# Changing a minibinder for a DUF1398 protein

The target is a DUF1398 domain-containing protein from Mesorhizobium sp. INR15, possibly just one domain of it. Its site includes a helical face around V34 and L38, a strand through Y49, another helical face from V85 to A96, and the chain's tail at G113 to A116.

Target sequence: MTVVAGALPPIMLSMAFTLEDIDRAHKGVSQATVGDYLKALHGLGVAFYRTHISDGHSDYVDSEGNSLSSAPIHELYEVADHASVEAARLALDAHARGKTDYYAFSRQLADAGVAA

The binder has 93 residues. Its first strand pairs with the target's backbone, while its second helix lies among hydrophobic target side chains.

Starting binder: GKRRLVFELFPSAGSFSLSDYFGSSAAFVPLDGNPPASALFLFVSPLFKQASDVKSDDEFLERINSIQKKKREKAKGDLPLIAVYFEEEDDDQ

Every structure here is computed, and every verdict on binding comes from a prediction rather than a measurement. Changes are always to the binder, and each variant is built on and compared with the working design, the best so far.

1. What does R3→L/F28→M/D57→Y do? It comes out far behind in the prediction. Previously, strand residue R3 made backbone hydrogen bonds with target D81 and A83, loop residue F28 rested on target Q31, and D57 in the third helix grazed target V85. The variant has no reliable pose, so its contacts cannot explain the drop.

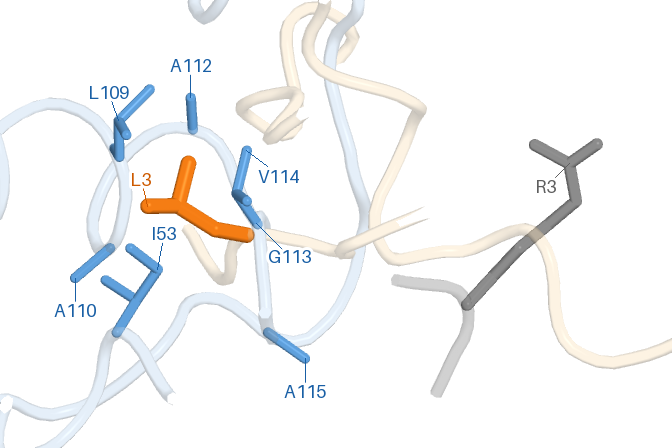
R3→L overlaid on the earlier pose near target G113, V114 and A115, with the old side chain gray, the new one orange and target residues blue. Only one of the repeated predictions is pictured each time, with dashes for its possible hydrogen bonds; the text goes by what most predictions agree on, which may be fewer bonds.

2. How does K2→E/A37→L/F48→N fare? The prediction puts it behind. In the second helix, binder F48 lay against target V85, A88, R89 and L92; asparagine only hydrogen-bonds to R89, probably a poor trade for that hydrophobic cover. The pose shifts, and binder residue 37 moves from target T51 to V34. E2 largely loses touch with target D81, whose negative charge it now shares.

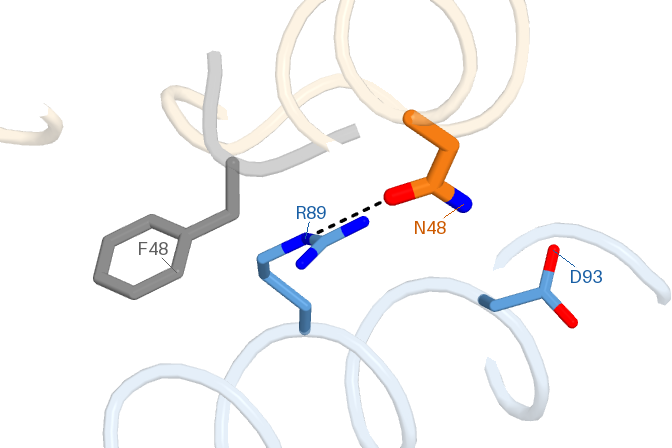
F48→N beside target R89 and D93, with the old binder overlaid on the new pose.

3. What about P35→F/S45→Y, both in the second helix? This variant comes out ahead and becomes the working design. F35 exchanges proline's contacts with target I73 and Y102 for H26, V29 and Y37. Where serine touched only target L92, Y45 also reaches A96 and D93, hydrogen-bonding to the latter. Both rings plausibly fill spare room, though their contributions cannot be separated. Binder N34 also gains contacts with target G56 and I73.

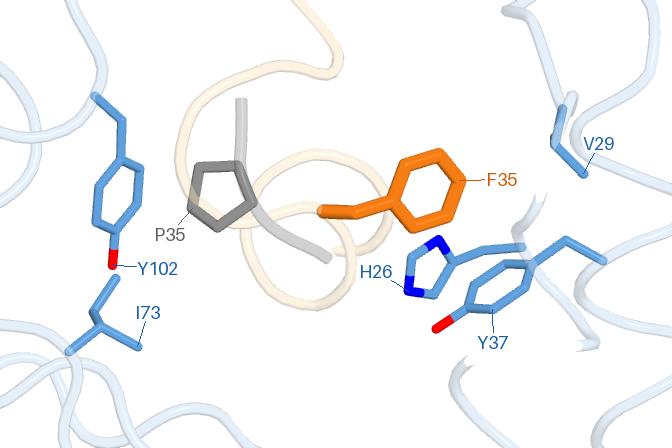
P35→F with target H26, V29, Y37, I73 and Y102.

4. Where does R3→Q/F35→W/Y45→R land? Behind the working design in the prediction. Q3 preserves the strand's backbone bonds. W35, however, only brushes target H26 and leaves V29 and Y37, suggesting that the larger ring fits poorly. R45 still lies on target L92 and A96 but loses the bond to D93, despite carrying the opposite charge.

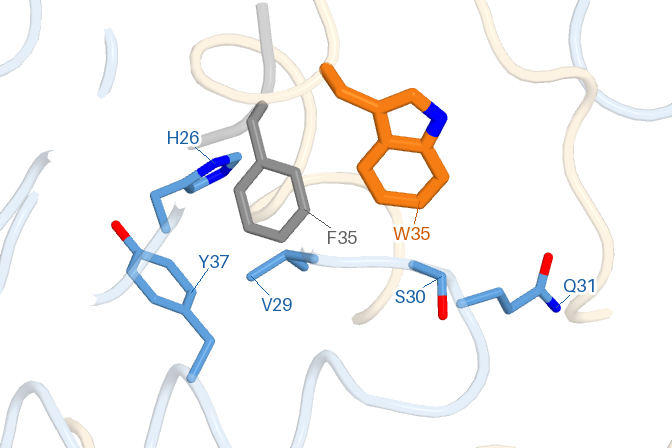
F35→W near target H26, V29 and Y37.

5. What happens with N34→D/F35→G/L40→F? It comes out behind. Loop residue N34 hydrogen-bonded to target Y102 and the backbone of G56, whereas aspartate bonds to target H95. Glycine at 35 makes a backbone bond to target H26 but has no side chain to cover the patch there. F40 only skims target Y49, which leucine sat against. Lost packing is a likely cost.

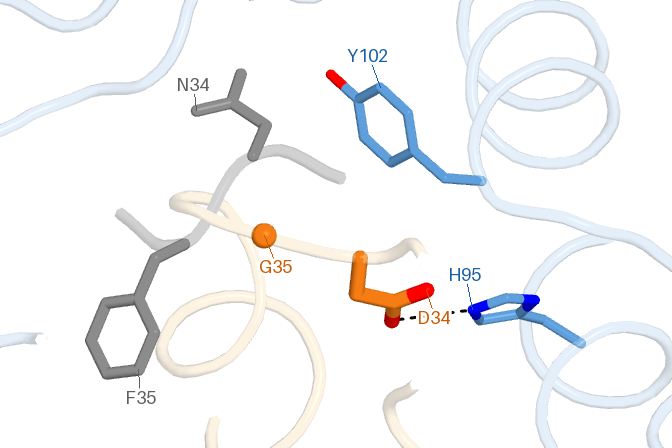
N34→D/F35→G with target H95 and Y102, the old binder overlaid on the new pose.

6. How about S38→D/L40→F in the second helix? The predicted result falls behind. Serine's faint contact with target Y102 disappears, and binder N34 lets go of target G56 and I73. F40 does rest on target Y49 this time, as leucine did. Burying aspartate's charge may be unfavorable, but the contacts do not single out either change.

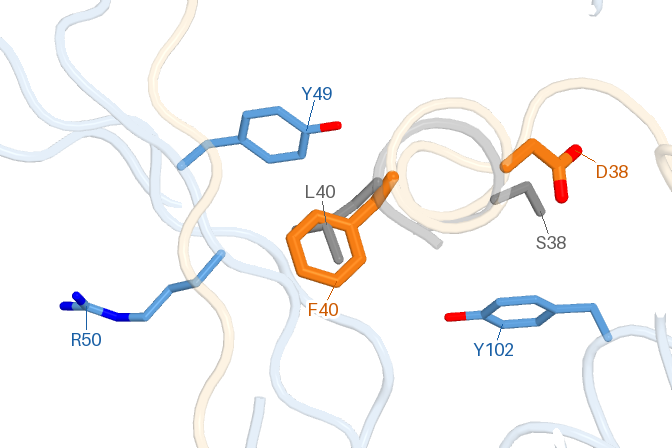
S38→D/L40→F near target Y49, R50 and Y102.

7. Does N34→T/K49→H make a difference? The two designs come out about level. T34 gives up asparagine's hydrogen bonds and barely reaches target H26, while helix position 49 has no lasting contact either way. Binder F35 loses some packing, and binder V29 gains target L92 and H95, perhaps compensating. N34's bonds appear dispensable, and the working design stays as it is.

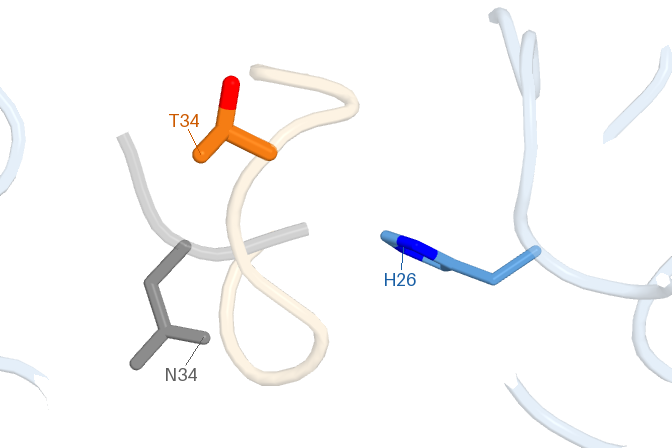
N34→T near target H26, with the old binder overlaid on the new pose.

8. What comes of P36→V/L40→D? This pair ends up behind in the prediction. Binder P36 sat against target Y49 and Y60, with a backbone bond to Y49; valine touches target H26 instead. D40 stays beside target Y49, but a carboxylate is probably a poorer partner than leucine for an aromatic ring.

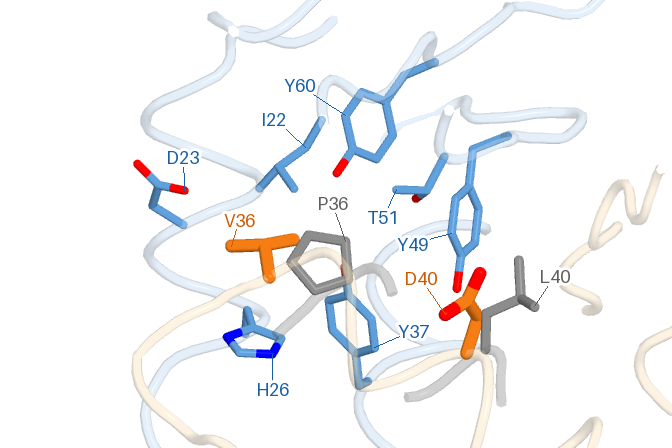
P36→V/L40→D among target H26, Y37, Y49 and Y60.

9. How does R4→Y/F41→M/D57→F turn out? Far behind, with no dependable pose predicted. Strand residue R4 had a salt bridge to target D81 and hydrogen bonds to the backbone of V79 and A80. Helix residue F41 nestled among target I53, L92, F105 and L109. Either loss could matter, although this variant also shares an aromatic residue at 57 with the first, which likewise lacked a reliable pose.

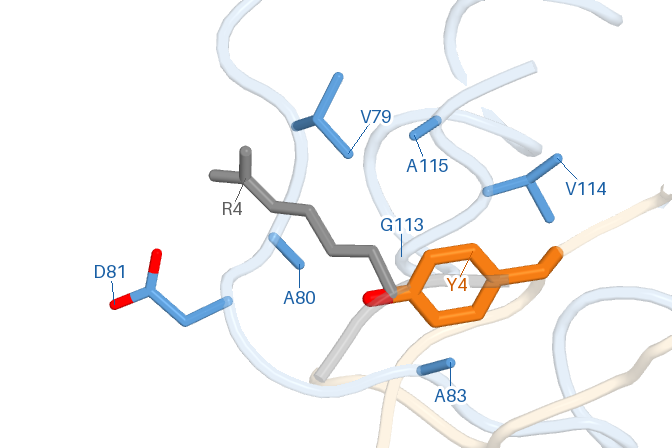
R4→Y overlaid on the earlier pose near target V79, A80 and D81.

10. And F10→E/S12→P/Q50→E? The variant comes out ahead, and all three changes carry forward. In the loop after the first strand, P12 settles on target L38, which serine only grazed; proline may also stiffen that loop. E10 gives up most of phenylalanine's contact with target F48, and position 50 still has no steady partner. Binder L40 and F48 gain backbone bonds to target Y49 and R89, respectively. No single change can claim the gain.

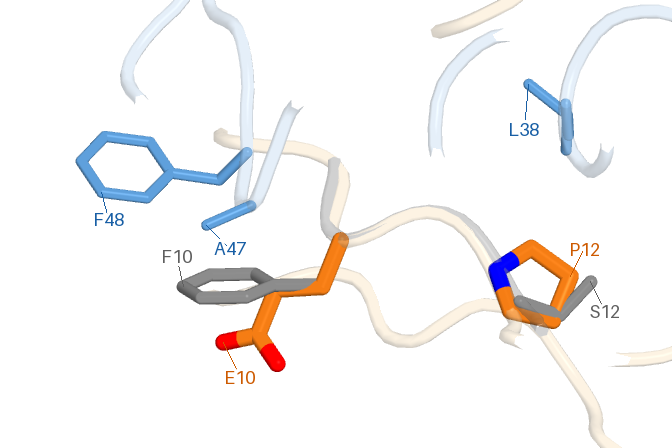
F10→E/S12→P with target L38, A47 and F48.

11. What does R3→L/L5→W/E8→M do to the first strand? It leaves the design far behind in the prediction. L3 loses the backbone bonds to target D81 and A83. W5 still touches target V114 but drops leucine's backbone bonds to G113 and A115. M8 keeps contact with target F48 yet cannot replace glutamate's salt bridge to R50. Weakened strand pairing likely accounts for much of this.

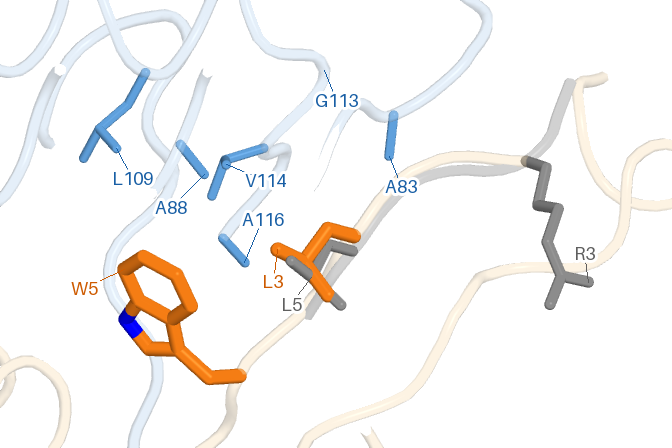
R3→L/L5→W near target A83, G113 and V114, with the old binder overlaid on the new pose.

12. Where does P12→A/F41→G end up? It comes out far behind. Alanine barely reaches target L38, where proline packed. G41 retains only a trace of contact with target L92 and none with I53, F105 or L109. Emptying that hydrophobic pocket is probably the larger cost, and glycine also tends to destabilize a helix.

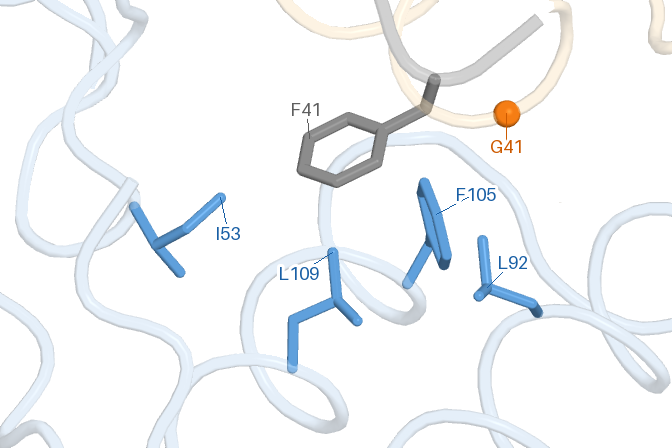
F41→G with target I53, L92, F105 and L109.

13. What is the effect of E10→Q/A39→G? The prediction places it behind. Q10 skims target A47 and F48 just as glutamate did, so the contacts reveal no role for the charge. G39 loses alanine's contact with target Y37. That missing methyl group, or a more flexible second helix, may explain the result.

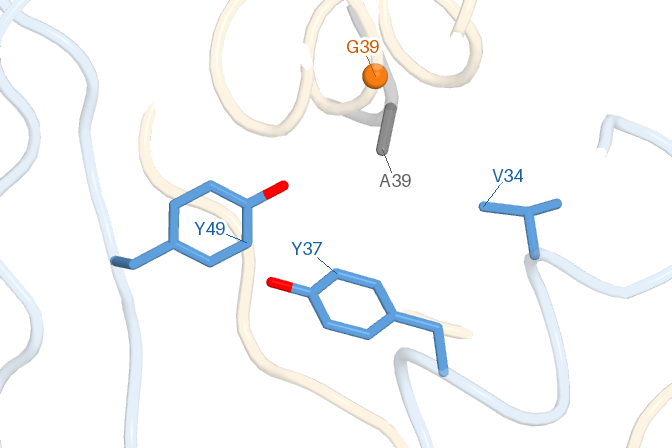
A39→G near target V34, Y37 and Y49.

14. How does F7→W/P11→S/F16→W do? This one comes out far behind. W7 keeps its backbone bond to target A116 and adds packing on L109, while loop residue W16 adds target K39 to G35 and L38. S11 forms backbone bonds with target H42 and A47 but abandons proline's contacts with L38 and L41. Binder P12 also leaves target L38. The new contacts may not repay a less snug loop.

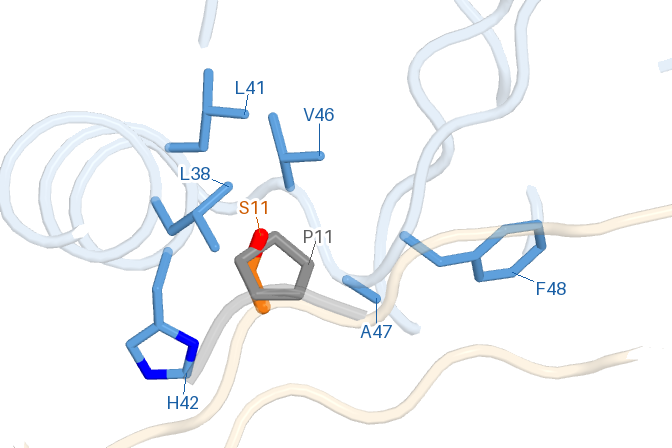
P11→S among target L38, L41, H42 and A47.

15. What about F7→M/E8→Y/P12→F? The predicted outcome is far behind the working design. M7 holds the backbone bond to target A116 but loses the ring's contact with V114. Y8 lies against target F48 and R50 without a salt bridge, and F12 touches target L38 as proline did. Both variants that remove E8's charge drop sharply, which hints that it matters, though neither isolates it.

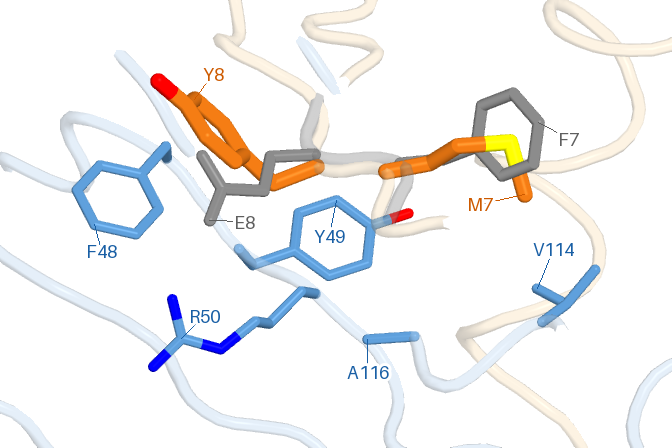
F7→M/E8→Y with target F48, R50, V114 and A116.

16. How does F28→E/F41→Y/F48→M compare? It comes out roughly even and is not kept. Y41 fills the same pocket as phenylalanine and adds a hydrogen bond to the backbone of target A116. M48 still covers target A88, R89 and L92, unlike the earlier asparagine, suggesting that hydrophobic bulk matters more there than a ring. E28 loses most of the contact with target Q31.

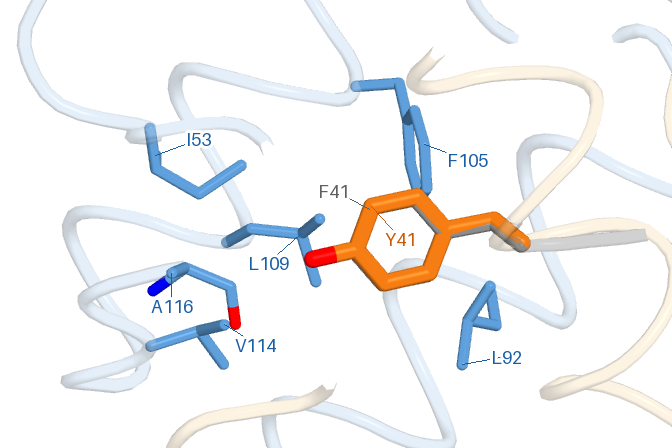
F41→Y among target I53, L92, F105, L109 and A116.

17. What follows from R4→W/A13→P/Y45→M? It comes out behind in the prediction. W4 keeps a bond to target A80 but loses the one to V79 and the salt bridge to D81. P13 touches target H42 as alanine did. M45 covers target L92 and A96 without bonding to D93. The likely cost is the loss of polar links to two target aspartates.

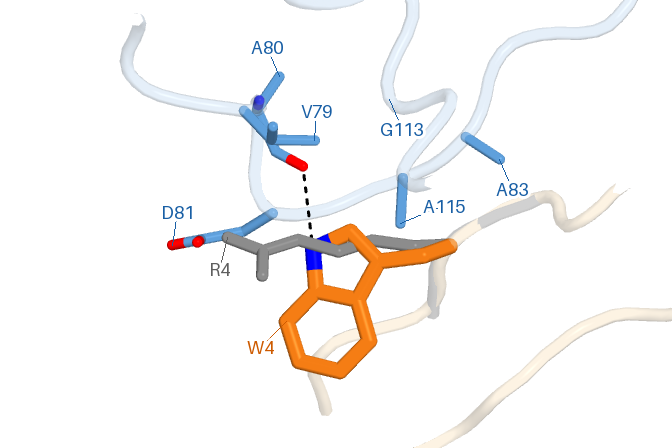
R4→W near target V79, A80 and D81.

The best design overall is variant 10, carrying F10→E/S12→P/P35→F/S45→Y/Q50→E. It comes out far ahead of the start in the prediction, with a confidently modelled interface.

Final binder: GKRRLVFELEPPAGSFSLSDYFGSSAAFVPLDGNFPASALFLFVYPLFKEASDVKSDDEFLERINSIQKKKREKAKGDLPLIAVYFEEEDDDQ

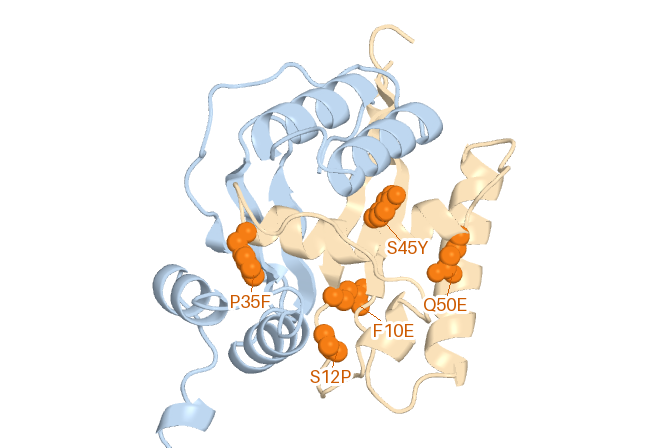
The final complex, with the target pale blue, the binder pale orange and side chains that differ from the start as orange spheres.

What does this target want from a binder? Since changes came in groups, each preference is an inference. The predictions favor a first strand whose positions 3, 5, 7 and 9 pair with the target's backbone, with R4 facing target D81 and E8 facing target R50. They favor phenylalanine at 7, followed by prolines at 11 and 12 against target L38.

Along the second helix, they favor phenylalanine at 35 by target Y37, and proline at 36 and leucine at 40 by target Y49. Position 41 suits phenylalanine or tyrosine in the pocket around target F105. Position 45 suits a tyrosine that reaches target D93, and 48 suits phenylalanine or methionine over target L92. Binder positions 28, 34 and 49 look more forgiving.

The predictions argue against glycine in this helix, aspartate at 38 or 40, asparagine at 48, and removing either salt bridge. They also counsel caution with leucine at 3, aromatics at 57, and tryptophan at 5 or 35, where extra bulk comes with lost contacts.